# Reading a nanobody interface on a nitrogen fixation protein

The surface this nanobody covers spans the target's N-terminus, several strands, and neighbouring helices and loops. It offers charged side chains, exposed backbone and small nonpolar patches. The target is a nitrogen fixation protein from Pseudomonadota.

Target sequence: MKIGVSSQNFRTITGHAGKARRFFVYAVEGDNNFAEIDRIDLPKTESMHEANPYAPHPLDALDVLITGGCGDGFVGKMARRGVQVVRTGMTDPLEAVAYFVRGEALPPPGAEADDHDHDHHHDEGGCGCSHRA

Starting nanobody: QVQLVESGGGLVQAGGSLRLSCAASGIISNIKKVGWYRQAPGKERELVAGISIFLGRTYYADSVKGRFTISRDNAKNTVYLQMNSLKPEDTAVYYCAALEETNLYKWYWGQGTQVTVSS

The two are predicted to dock like this:
Amino acid sequence: MKIGVSSQNFRTITGHAGKARRFFVYAVEGDNNFAEIDRIDLPKTESMHEANPYAPHPLDALDVLITGGCGDGFVGKMARRGVQVVRTGMTDPLEAVAYFVRGEALPPPGAEADDHDHDHHHDEGGCGCSHRA
Amino acid sequence: QVQLVESGGGLVQAGGSLRLSCAASGIISNIKKVGWYRQAPGKERELVAGISIFLGRTYYADSVKGRFTISRDNAKNTVYLQMNSLKPEDTAVYYCAALEETNLYKWYWGQGTQVTVSS
């Protein structure tokens, strides 16, 4: 089982999973043991938001994706690719993976976990995670 | 190192059924996902259905959910796609694809099998 964690800084769990390009990859080794085995660092055009929605994608290698936030549309998109999305308010990737592997409920994101990027004007009108129409 | 061979395609009337098979051979111990993709003329290849070998979970595109069923026979290293209530829009070349666990981006593809649904 491979668990990805969206992390734009490769330190903490970050949100906006649909636009995210950087992910830790952990392999579960049984008996609640796991290890970081790889990192995904996608080109800008290859985030799930930008990529060809019908083609194979590097994230298809995951079984589970843990993120600080995304919309329900992104959850559905990934489920149709065989990837379970888990949203959490946790910020430590190792702690989040440990919770998931033990079968413990991850603390949910706060009310603002789905906030859009506000650095500049929004070309798309919101988060790259799908919001309903 | 992995070979995928599709079979079971053909011509069928709308409302009919077909069963596709994907037989895997070679070094298959590290295959973690097997899926079906399809490509109609002038369209992009699209995911149809898949199965996670490790988790035993199945997943489907919205366009085929409720009509298509993916299943696996571990003893034969074969994955099946049962296609019911076929529509002309299902006309495409159907490809089997497998993802190897040991390589994050290593996909294997079959040569494809034609499915034609006439009205």

Residues are numbered sequentially along each chain, not by an antibody scheme. The structures are computed, and each binding change is a prediction about that variant's interface rather than a measurement.

## CDR2 and neighbouring CDR1

Q: Is predicted binding worse or better with R57→Y?

A: Worse. In the starting design, R57 of CDR2 hydrogen-bonds to target Q84. Tyrosine is stiffer and uncharged, but this candidate cannot be placed reliably on the target, so the cause is uncertain.

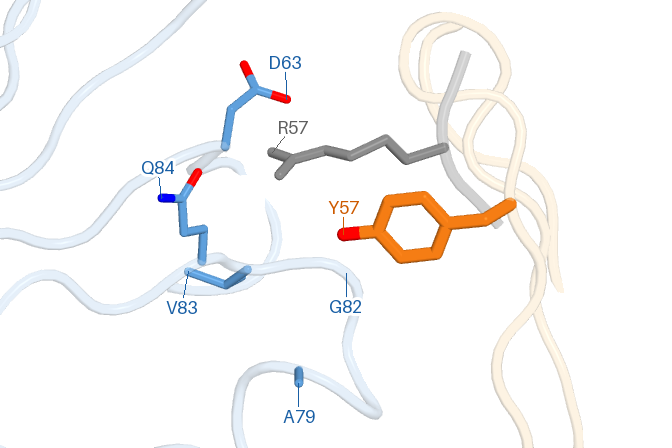
R57→Y, with the old side chain in gray, the new one in orange, and target residues including D63, G82 and Q84 in blue. Here and below, any dashes link polar atoms that lie close in one sampled model; the text goes by what most predictions agree on, which may be fewer bonds.

Q: After Y59→Q, is the nanobody expected to bind more or less avidly?

A: Much less avidly, it seems. Y59 in CDR2 lies against target R80, R81 and G82. The glutamine version yields no dependable model, but its amide probably cannot replace a broad ring resting on arginine side chains and backbone.

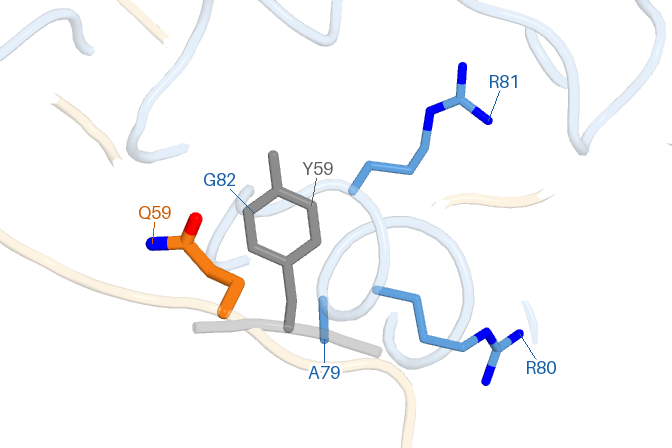
Y59→Q beside target A79, R80, R81 and G82.

Q: What's the verdict on Y59→L?

A: Unfavourable, with far weaker predicted binding. Again, no trustworthy arrangement emerges. Leucine is nonpolar but branched, which suggests that the target's R80–G82 stretch prefers a flat ring to mere hydrophobicity.

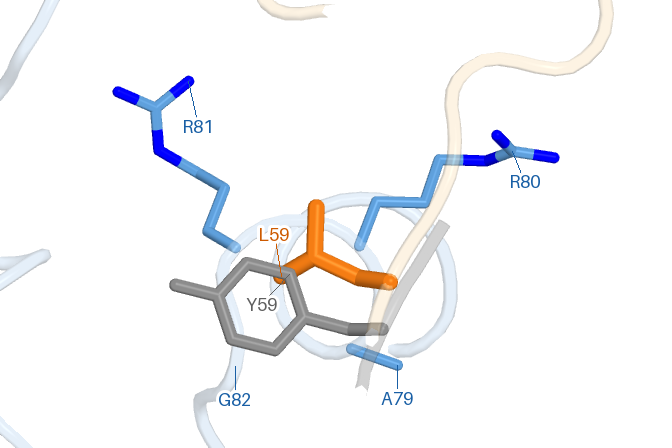
Y59→L beside target R80, R81 and G82.

Q: Is predicted binding worse or better with S52→G?

A: Far worse. S52 in CDR2 only grazes target D63, and the glycine version has no reliable placement. So faint a contact hardly explains the drop; glycine may instead make the loop too flexible.

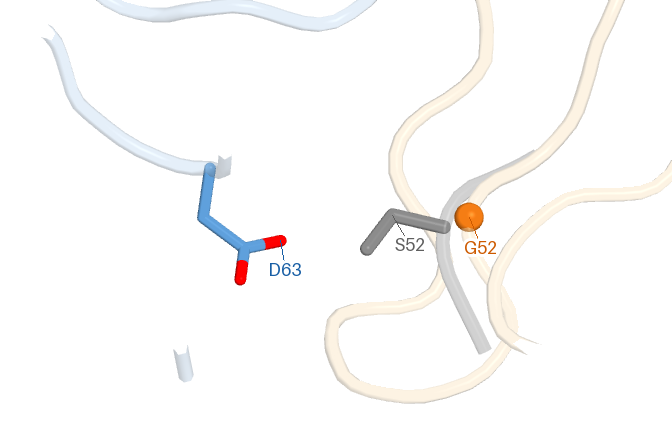
S52→G beside target D63.

Q: After N30→S + K32→R + S52→N, is the nanobody expected to bind more or less avidly?

A: Much more avidly, it seems, and this candidate replaces the start as the best design so far. Binder N52 hydrogen-bonds to target D63 and the backbone of target G82, plausibly because its amide reaches further than serine's hydroxyl.

In CDR1, R32 keeps lysine's salt bridge to target D63 and its hydrogen bond to the backbone of target A61. It also rests against target K2, where lysine showed a close approach of like charges. Binder position 30 makes no lasting contact either way.

CDR3 adjusts too. E101 trades a backbone hydrogen bond with target K2 for a salt bridge, and Y105 gains packing and a hydrogen bond with target D38. Binder L99 and L104 lose contact with target A61 and D38, respectively. Because the swaps arrive together, none can take the credit alone.

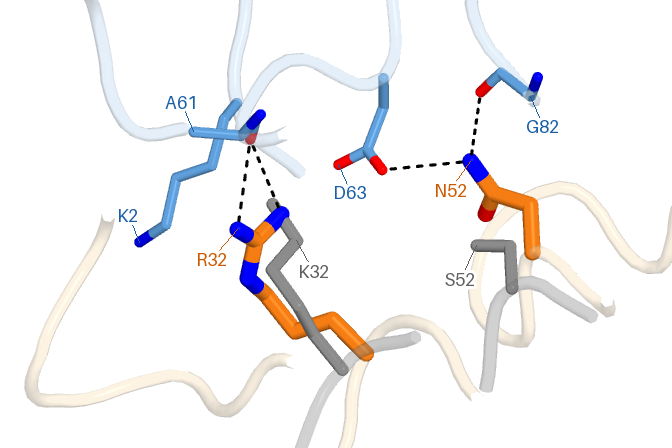
K32→R + S52→N among target K2, A61, D63 and G82.

Q: What's the verdict on Y59→Q in this new background?

A: Unfavourable: modelled binding is far weaker than for the best design so far, and the placement is unreliable. The swaps just adopted apparently cannot make up for losing the ring against target R80, R81 and G82.

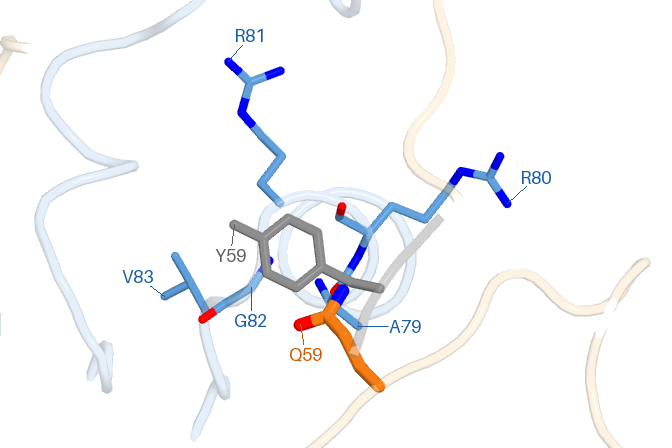
Y59→Q beside the target stretch from A79 to V83.

## The start of CDR3

Q: Is predicted binding worse or better with E100→L?

A: Better, and the swap is carried forward. Neither side chain touches the target consistently. Elsewhere, binder K33 gains a hydrogen bond to the backbone of target R81, while binder R32 comes near the like charge of target K2. These contacts do not clearly explain the gain, which may come indirectly from loop shape or charge.

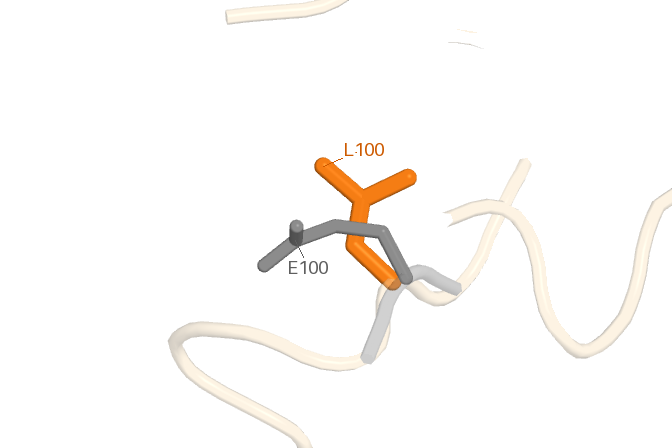
E100→L, with no target residue near enough to be drawn.

Q: After L99→S, is the nanobody expected to bind more or less avidly?

A: Much less avidly, it seems. In the best design so far, L99 leans on target D60, whereas serine holds no steady contact. Binder R32 gains packing on target A61, and binder E101 gains hydrogen bonds to target M1 and K2, but these do not compensate. Nonpolar bulk probably matters here.

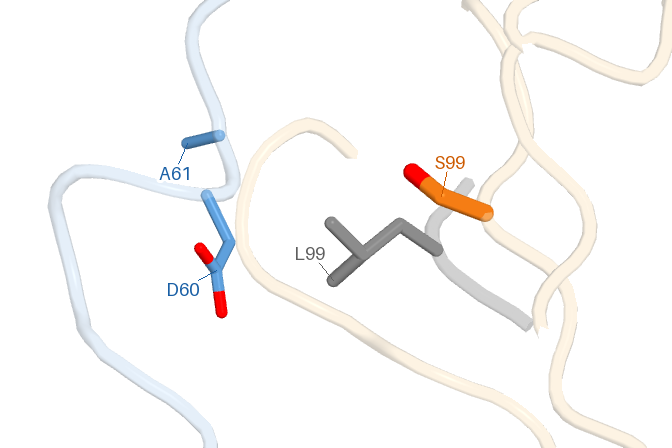
L99→S beside target D60 and A61.

## CDR2 near the target's N-terminus

Q: What's the verdict on F54→W + L55→Y + R57→Y?

A: Neutral. Predicted binding is about unchanged, and the swaps are not kept. Binder W54 loses phenylalanine's contact with target M1. Binder Y55 gives up leucine's packing on target D63 to lie against that methionine and hydrogen-bond to its backbone. Binder Y57 packs against and hydrogen-bonds to target D63 and G82, where arginine only brushed target Q84.

Meanwhile, binder K33 loses its bonds to the target backbone at R81 and G82, as does binder N52 at G82. Gains and losses may cancel.

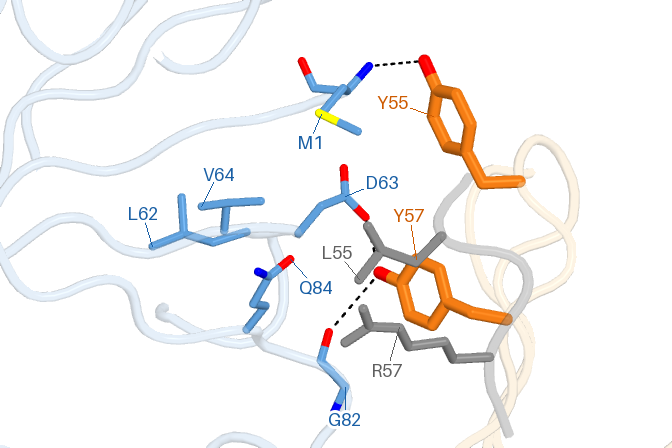
L55→Y + R57→Y among target M1, D63, G82 and Q84.

## CDR3 over the target's P58–A61 helix

Q: Is predicted binding worse or better with L99→M?

A: Neither; it is about unchanged, so leucine stays. Methionine keeps the contact with target D60 and also reaches target A61, while binder K33 loses its bond to target R81. A second sizeable nonpolar side chain appears to do the job that serine could not.

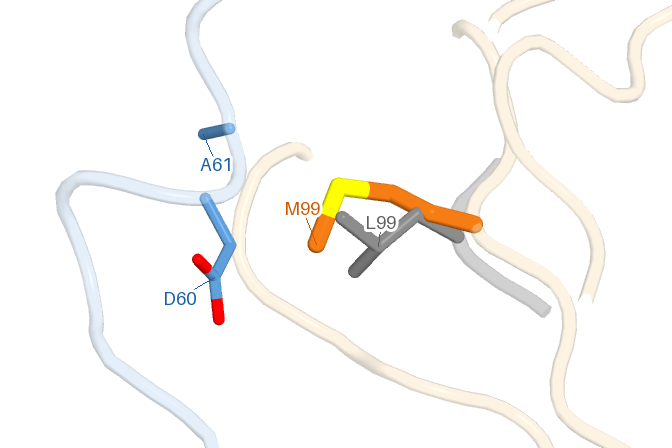
L99→M beside target D60 and A61.

Q: After Y105→S, is the nanobody expected to bind more or less avidly?

A: Much less avidly, it seems. Binder Y105 covers target D38, I40, P58 and A61 and hydrogen-bonds to the aspartate, whereas serine only skims the alanine. Despite new contacts from binder E101 and L104, binder L99 and W107 let go of target D60, and binder W109 leaves target P56. The ring probably both fills this largely nonpolar patch and steadies its neighbours.

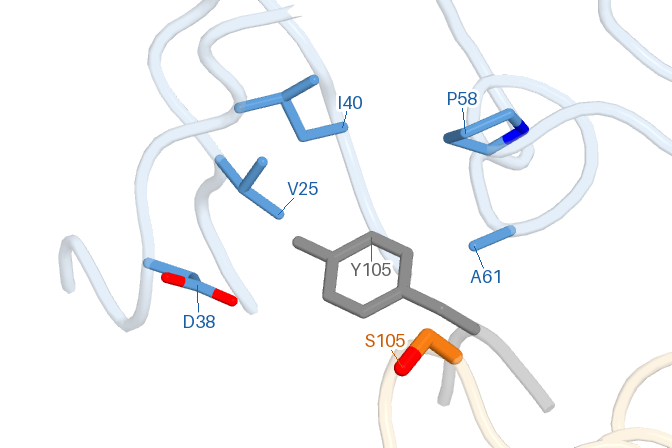
Y105→S among target D38, I40, P58 and A61.

Q: What's the verdict on Y105→Q?

A: Unfavourable, with far weaker predicted binding. Glutamine is longer than serine, yet it only brushes target I40, P58 and A61 and makes no bond to target D38. Binder L99 and W107 again lose target D60, and gains elsewhere fall short. Length and polarity seem no substitute for tyrosine's broad face.

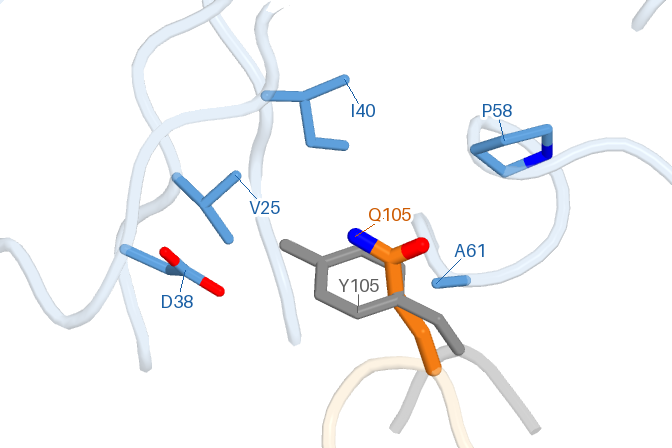
Y105→Q among target V25, D38, I40, P58 and A61.

## CDR2 around target D63 and G82

Q: Is predicted binding worse or better with R57→N?

A: Neither; it is about the same, and arginine stays. By now binder R57 has only a glancing contact with target Q84, so asparagine, which makes no lasting contact, probably gives up little. Binder K33, N52 and F54 also lose contacts with target R81, G82 and M1, respectively, at no evident cost.

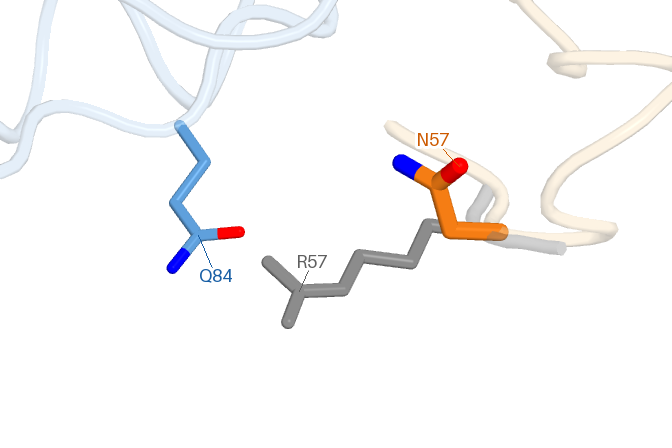
R57→N beside target Q84.

Q: After F54→V, is the nanobody expected to bind more or less avidly?

A: More avidly, it seems, and the swap is kept. Valine retains the contact with target M1 and adds one with target D63, while the like-charge encounter between binder R32 and target K2 disappears. A compact nonpolar side chain may fit this corner more easily than a ring.

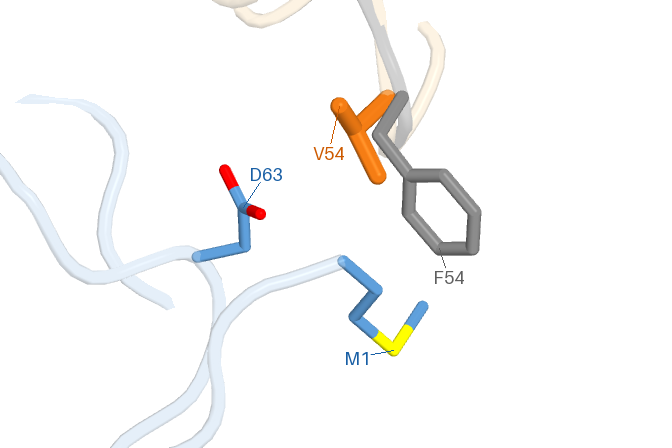
F54→V beside target M1 and D63.

Q: What's the verdict on Y59→F?

A: Neutral. Predicted binding is about unchanged, and tyrosine stays. Phenylalanine lies on the same target residues, R80, R81 and G82, which suggests that the ring matters and the hydroxyl is dispensable. Elsewhere, binder W107 gains a hydrogen bond to target D60, and binder R32 again nears the charge of target K2.

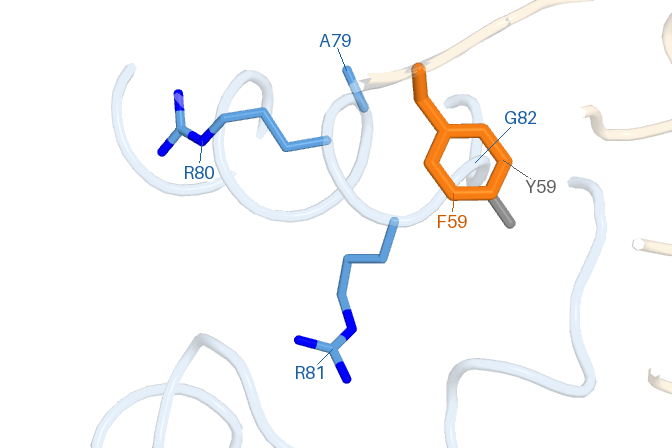
Y59→F beside target R80, R81 and G82.

## The whole interface

The best design overall carries N30→S + K32→R + S52→N + F54→V + E100→L. It is predicted to bind far better than the start, and its interface is modelled with confidence.

Final nanobody: QVQLVESGGGLVQAGGSLRLSCAASGIISSIRKVGWYRQAPGKERELVAGINIVLGRTYYADSVKGRFTISRDNAKNTVYLQMNSLKPEDTAVYYCAALLETNLYKWYWGQGTQVTVSS

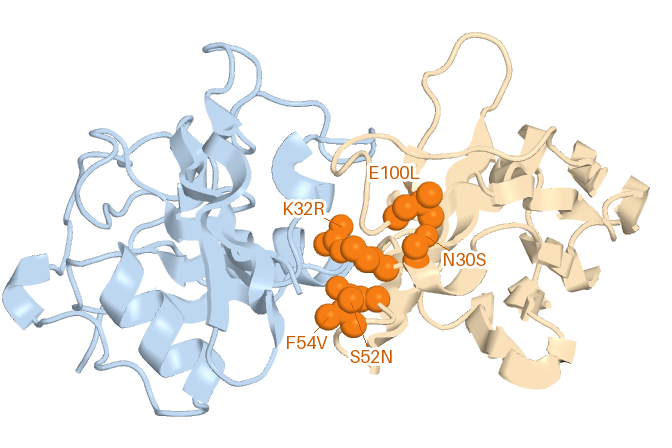
The final complex, with the target in pale blue, the binder in pale orange and the changed side chains as orange spheres.

The predictions favour two aromatic anchors on the binder: tyrosine or phenylalanine at 59 against target R80–G82, and tyrosine at 105 over target D38, I40, P58 and A61. They also favour a design in which binder R32 and N52 engage target D63 and, with binder K33, hydrogen-bond to exposed target backbone. Binder Y37, W107 and W109 surround target P56, and binder D62 pairs with target R80, though no candidate tests these positions.

Among the binder's nonpolar residues, the predictions prefer leucine or methionine at 99, compact valine at 54, and leucine over glutamate at 100. Extra aromatic bulk across 54, 55 and 57 brings no net predicted gain. The swaps to avoid are glycine at 52, serine at 99, tyrosine alone at 57 in the starting background, and those that remove the ring at 59 or 105.